Client: My target is a 14 kDa phosphohistidine phosphatase from Prymnesiophyceae: MSVSPSLFESARAVDIDVGVFKYVLINMSDNRTLRARKLVRGYNGCEFHADVLSLATTRLVDPNITLNCVGGGRINHDAEHKKIHIYGYSQGFGRADHASATELCREAFGADYTLTWSDEGY

The starting nanobody, numbered sequentially, is: QVQLVESGGGSVQAGGSLRLSCAASGNIFRILIMGWFRQAPGKEREGVAALIPGDGSTYYADSVKGRFTVSLDNAKNTVYLQMNSLKPEDTALYYCAATAMTRDPSTGRLVVPFYWGQGTQVTVSA

A model of the two together, with the target as the first chain:
């Protein structure tokens, strides 16, 4: 017997690479309960924010889940020094709420990380 | 602005096959995922199969693995569901669905609406 939590419950709040890359802030909705949560996704090698969303979607396939991109930017994730800086914007999706993304990263990476954000830059 | 139109439903005896089609049209920037859901009377809608046009990845519900195949015709912007070895429990209204990036004309921003077709009935007799 398998007791698998729904993707809405089990999805990582933050799934990001190490380095400097574009990110998107995603609003994930559960179509049955109408509950929603925010996710941070960012991957090396994505040329456009739309590409980040496309790749994230491959990991978030669920018939009861709707994804909506609510903005983007860029993340500098320096894992060696345990630093994350969130900044910039997406031409297509607009600027994400970087404060919200930062708080999600704080919860995911813990107290030994230094996290900052800015609305400046690209 | 995006329309999904299904076809190919019908009645068949157990063990038979059907092929569903779903054509997507409209002002689409990029389709992220296309797939099939079904809903039997008195039951909740459930995902059946999905395909990600960008890389060809597919997903299947456990109940249909090995019997159903999802595929894409890029030239026609059309996804198919080949249903083999059909069982009475496959009887349902089958919906095409897609997550697609579109441009909101009022803001110029990309948005990612979820689209549903109207559904096509599949009935499998014992």
């Amino acid at each position: 017997m398998s007791v698998s939590p729904s993707l809405f419950e089990s999805a990582r709040a933050v799934d990001i690479d190490v380095g400097v890359f574009k990110y998107v802030l995603i609003n994930m909705s559960d179509n049955r309960t109408l509950r929603a949560r925010k996710l941070v996704r960012g991957y090396n090698g994505c040329e456009f924010h739309a590409d980040v969303l496309s790749l994230a979607t491959t990991r978030l396939v669920d018939p009861n889940i709707t994804l909506n991109c609510v903005g983007g930017g860029r993340i500098n994730h320096d894992a060696e020094h345990k630093k994350i800086h969130i900044y910039g914007y997406s031409q297509g999706f607009g600027r994400a709420d970087h404060a919200s993304a930062t708080e999600l990263c704080r919860e995911a990476f813990g107290a030994d990380y230094t996290l900052t954000w800015s609305d400046e830059g690209y | 602005q995006v329309q999904l139109v299904e076809s190919g439903g019908g009645s068949v005896q157990a063990g038979g096959s059907l092929r569903l089609s779903c054509a997507a049209s409209g002002n689409i920037f990029r389709i992220l995922i296309m797939g099939w859901f079904r809903q039997a009377p008195g039951k909740e809608r459930e995902g059946v199969a999905a395909l990600i046009p960008g890389d060809g990845s597919t997903y299947y519900a456990d109940s249909v693995k090995g019997r159903f195949t999802v595929s894409l015709d890029n030239a026609k912007n059309t996804v198919y569901l080949q249903m083999n070895s059909l069982k009475p429990e496959d009887t349902a209204l089958y919906y095409c669905a897609a997550t697609a990036m579109t441009r909101d004309p009022s803001t110029g921003r990309l948005v990612v609406p979820f689209y549903w077709g109207q559904g096509t009935q599949v009935t499998v007799s014992a």

Where does it sit?

Consultant: On the target's helical stretch from Ala50 to Arg59, the following loop and strand, and the loop from Gln91 to Gly94. All structures and binding effects here are computed, not observed. Each mutant is built on and compared with the best design so far, the reference.

Client: Take the nanobody substitutions I52N and L110E. In CDR2, Ile52 packs against target Thr58. In CDR3, Leu110 lies on target Gly92 and Phe93, with a backbone hydrogen bond to Gly92.

Consultant: Predicted affinity decreases, and no reliable pose emerges. Both substitutions make hydrophobic contacts polar, so either could be responsible.

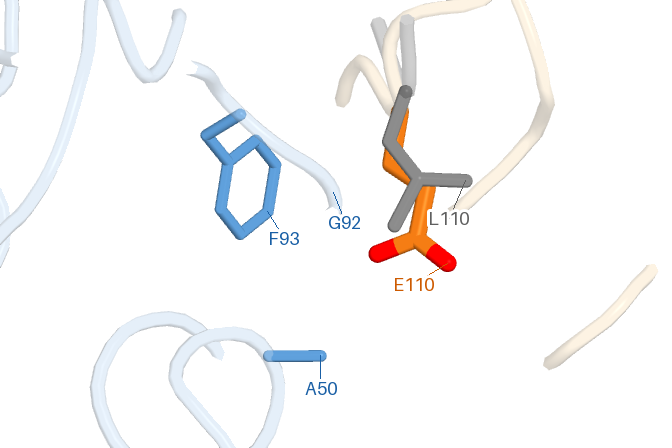
L110E near target Ala50, Gly92 and Phe93, with old side chains gray, new ones orange and target residues blue. Dashes in these pictures mark polar contacts in a single prediction; a bond that most other predictions lack is treated as absent in the text.

Client: What about R109K? This CDR3 arginine rests on target Gly94.

Consultant: The mutant is less likely to bind, by the model, and its placement is uncertain. Lysine keeps the charge, so arginine's length or flat guanidinium group may matter.

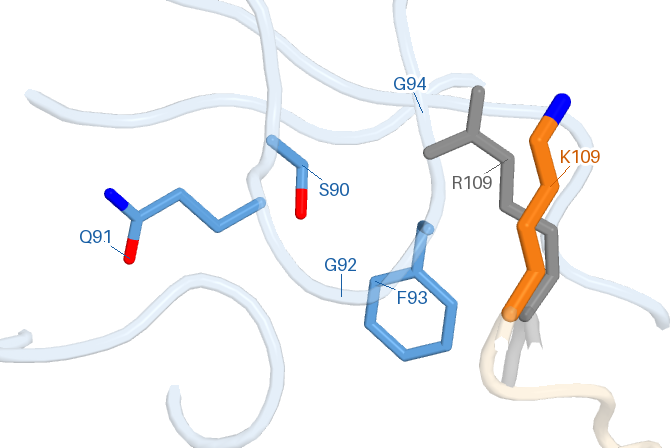
R109K beside target Ser90 through Gly94.

Client: And D55E in CDR2, where Asp55 grazes target Thr58?

Consultant: Predicted affinity increases, making this the reference. Glu55 packs against Thr58, probably thanks to its extra methylene. Nanobody Ile52 also gains target Thr57, while Tyr59 loses target Val61.

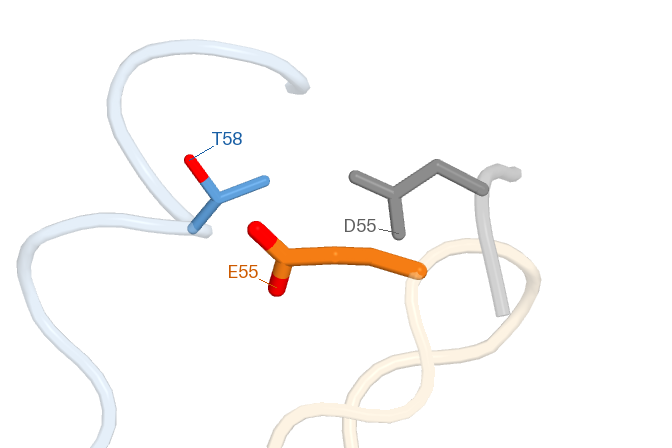
D55E beside target Thr58.

Client: Next, I52P with G54S. Ile52 touches target Thr57, Thr58 and Val61; Gly54 has no steady contact.

Consultant: Predicted affinity increases greatly, and both carry forward. Pro52 retains Thr58 and Val61, while the new serine brushes Thr58. Glu55 loses its packing, but nanobody Ser57 gains a backbone hydrogen bond to Thr58 and packs on Val61. The pair may settle CDR2 into a better-fitting shape, though neither can be credited alone.

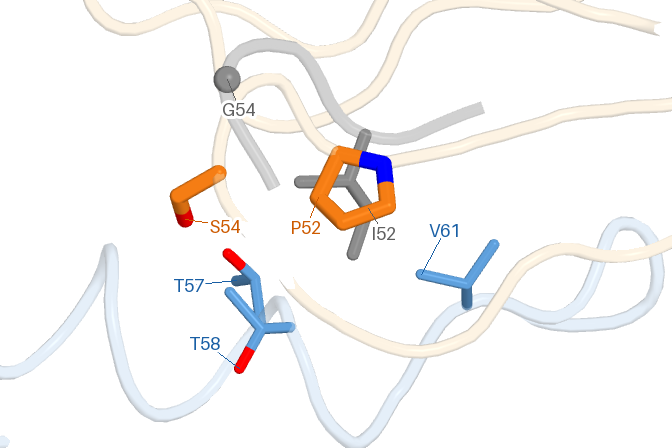
I52P and G54S with target Thr57, Thr58 and Val61.

Client: R30W with V112S? Arg30, in CDR1, forms a salt bridge with target Asp51, hydrogen-bonds to target Ser54 and the Ala50 backbone, and packs on Ala50. Val112, in CDR3, skims target Leu53, Leu67, Asn68, Cys69 and Phe93.

Consultant: This mutant is far less likely to bind, by the model, and has no dependable pose. Tryptophan cannot form that salt bridge, and serine may suit the largely nonpolar patch poorly.

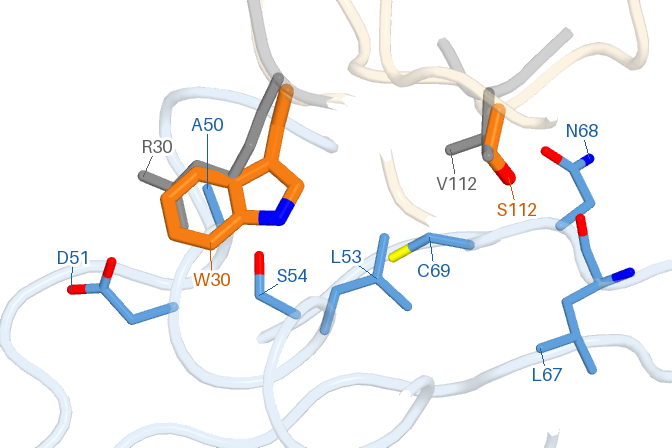
R30W and V112S overlaid on the reference pose, near target Ala50, Asp51, Leu53, Ser54 and Leu67 through Cys69.

Client: How about L110G and V112H, replacing the leucine on target Gly92 and Phe93 and the valine near target Leu53?

Consultant: Predicted affinity decreases sharply, leaving the pose unresolved. Glycine removes leucine's packing surface and histidine might crowd its neighbors, but their effects cannot be separated.

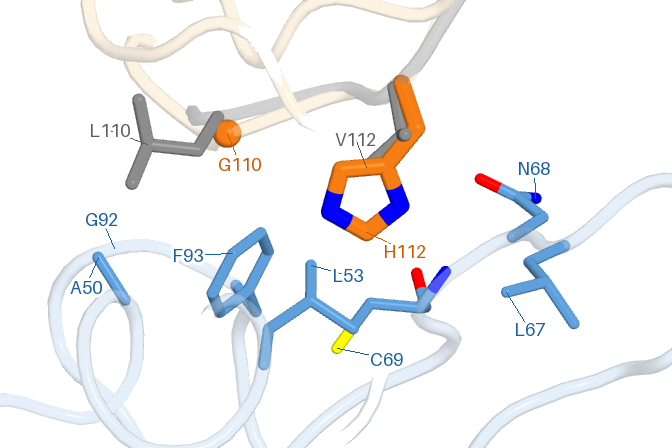
L110G and V112H overlaid on the reference pose, near target Leu53, Leu67 through Cys69, Gly92 and Phe93.

Client: F29Y with R109H? Phe29, in CDR1, packs against target Ala50, and Arg109 against target Gly94.

Consultant: There is a large decrease in predicted affinity. Tyr29 only grazes Ala50, His109 only skims target Gln91 through Gly94, and nanobody Ser57 loses target Val61. Looser packing at several points may explain it.

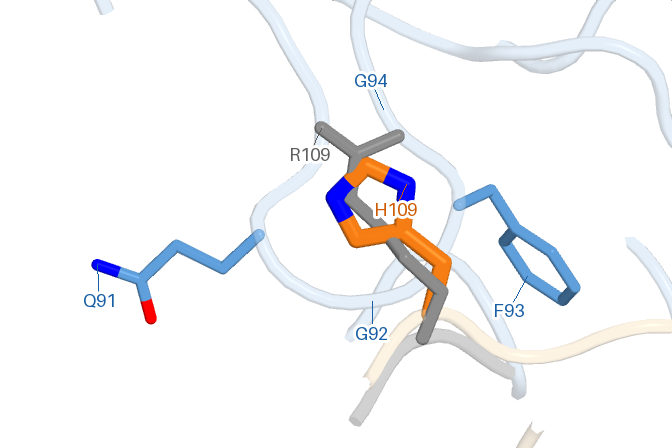
R109H from the double mutant, beside target Gln91 through Gly94.

Client: And R109H alone, replacing that arginine on target Gly94?

Consultant: Predicted affinity decreases, though less steeply, suggesting that F29Y adds a penalty in the pair. Nanobody Tyr59 gains target Asp62, but histidine again only skims the loop. As with lysine, it may lack arginine's reach or shape.

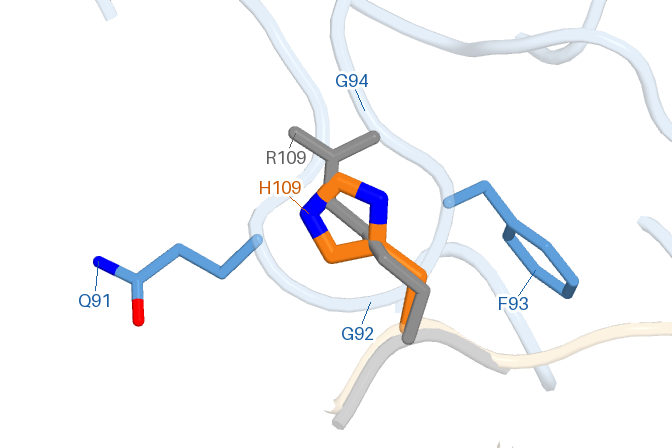
R109H alone, beside target Gln91 through Gly94.

Client: Consider F29W and L110M. Phe29 sits on target Ala50, and Leu110 on target Gly92 and Phe93.

Consultant: By the model, this one is much less likely to bind. Trp29 has no steady contact. Met110 keeps Phe93 but loses Gly92, hydrogen bond included, and nanobody Ile33 and Ser57 both lose target Val61. Shape seems to matter beyond hydrophobicity.

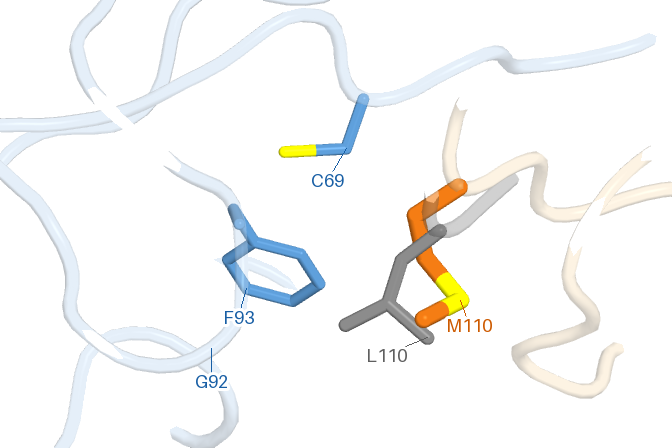
L110M near target Cys69, Gly92 and Phe93, with the reference overlaid on the mutant's pose.

Client: What of S106V and P113N in CDR3? Neither original residue steadily touches the target.

Consultant: Predicted affinity increases, and this becomes the reference. The new residues make no steady contact either, so contacts don't explain it. A change in loop conformation is one possibility.

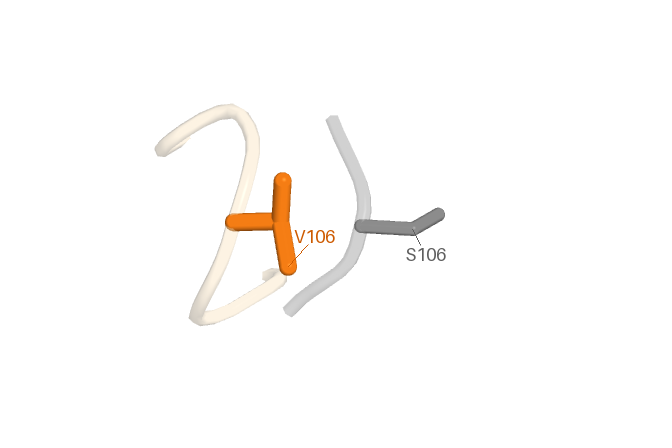
S106V, with no target residue close enough to draw.

Client: F29I with L110K? Phe29 now just brushes target Ala50, while Leu110 still holds target Gly92 and Phe93.

Consultant: Predicted affinity decreases markedly, with no convincing pose. A charged lysine beside Phe93 is a plausible cause, though losing the ring at 29 may contribute.

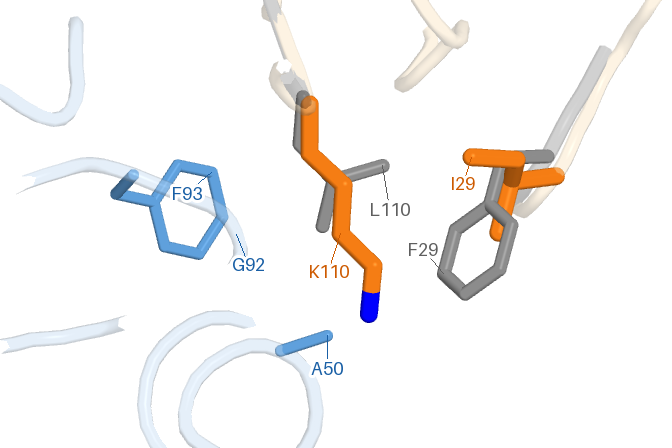
F29I and L110K overlaid on the reference pose, near target Ala50, Gly92 and Phe93.

Client: R30S, replacing the arginine that engages target Ala50, Asp51 and Ser54?

Consultant: Binding becomes far less likely, by the model, and the pose is uncertain. This substitution isolates Arg30's importance. Serine is short and, like tryptophan, uncharged, so it presumably cannot sustain that polar network.

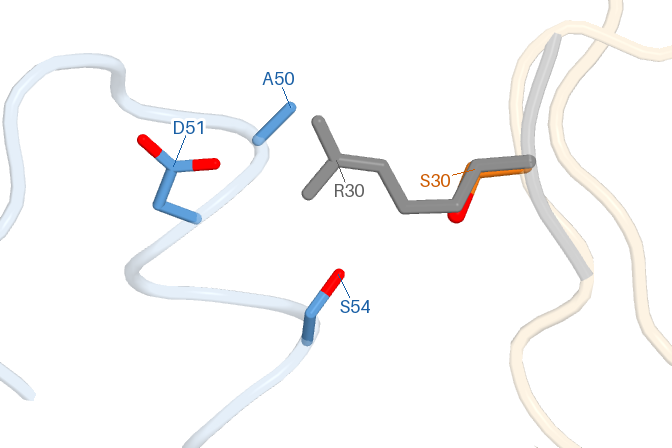
R30S overlaid on the reference pose, near target Ala50, Asp51 and Ser54.

Client: And S54P? The nanobody's Ser54 lightly touches target Thr58.

Consultant: Predicted affinity decreases greatly. Pro54 makes no steady contact, but losing so light a touch hardly explains the result. Proline may force an unsuitable backbone shape on CDR2.

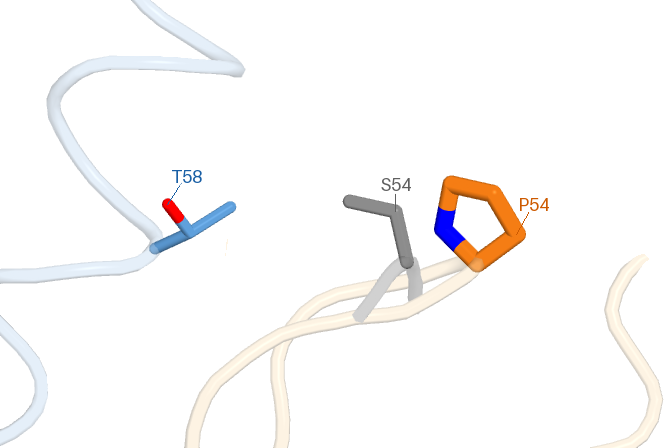
S54P near target Thr58.

Client: S57A with F114L? Ser57 has its backbone hydrogen bond to target Thr58 and packs on Val61. Phe114, in CDR3, grazes target Thr66.

Consultant: The model makes this mutant much less likely to bind and cannot place it reliably. Alanine could keep a backbone bond, so the cause might be serine's lost hydroxyl, the lost aromatic ring, or both.

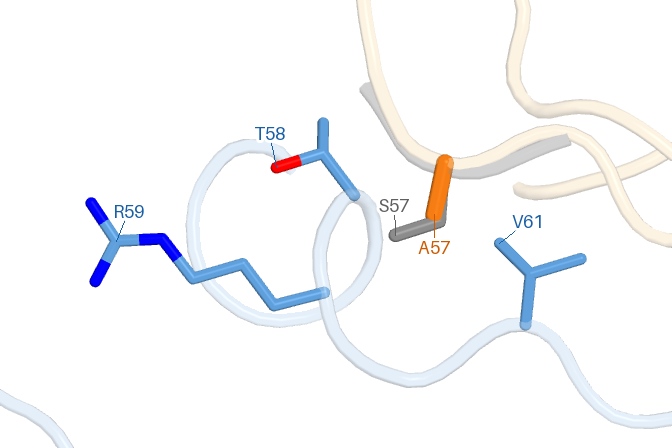
S57A overlaid on the reference pose, near target Thr58, Arg59 and Val61.

Client: S54P with V112I? Nanobody Ser54 brushes target Thr58, and Val112 the patch around target Leu53 and Phe93.

Consultant: Predicted affinity decreases steeply, and no clear pose remains. S54P alone already carries a large penalty, so isoleucine's effect is unknown.

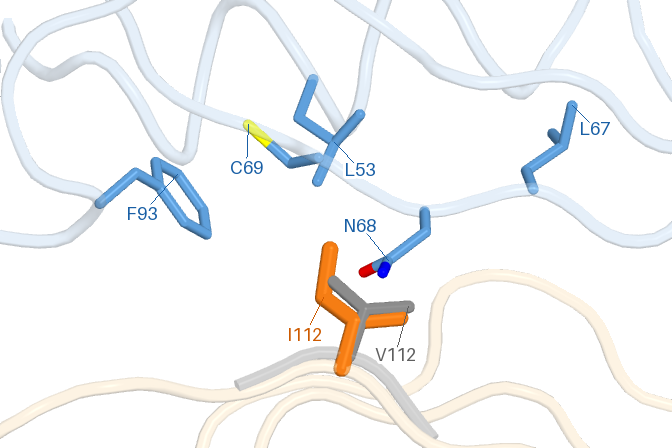
V112I overlaid on the reference pose, near target Leu53, Leu67 through Cys69 and Phe93.

Client: Which design comes out best?

Consultant: The one carrying I52P, G54S, D55E, S106V and P113N. Its predicted affinity is far above the start's, and its modelled interface is confident: QVQLVESGGGSVQAGGSLRLSCAASGNIFRILIMGWFRQAPGKEREGVAALPPSEGSTYYADSVKGRFTVSLDNAKNTVYLQMNSLKPEDTALYYCAATAMTRDPVTGRLVVNFYWGQGTQVTVSA

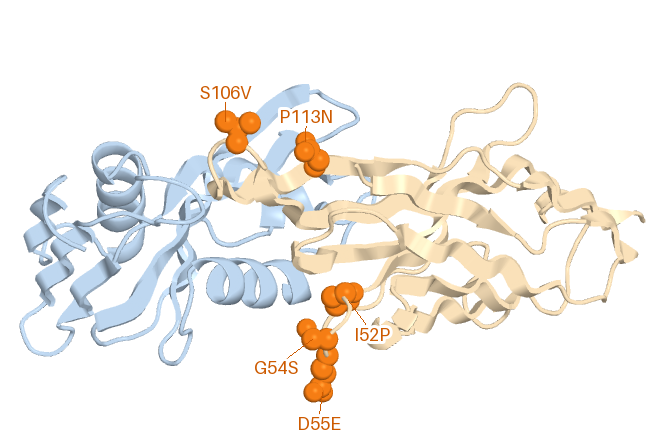
The final complex, target pale blue and nanobody pale orange, with side chains that differ from the start as orange spheres.

Client: So what does this target want from a binder?

Consultant: The predictions favor arginine at nanobody position 30, pairing with target Asp51 and hydrogen-bonding to the helix. They favor a CDR2 combining Pro52, Ser54, Glu55 and Ser57, which fits against target Thr58 and Val61. At the target's Gly92–Phe93 loop, they favor arginine at 109, which ends up on Phe93, and leucine at 110, although every replacement of that leucine comes with another substitution.

Nanobody Leu32 and Met101 pack on target Leu53, Ile33 on Val61, and Phe37 and Tyr59 on Pro63, but these positions are untested. Val106 and Asn113 are favored together, without steady contact.

The predictions argue against serine at 30, proline at 54, and lysine or histidine at 109. More tentatively, they discourage replacing Phe29 or Val112, or putting a charge at 110.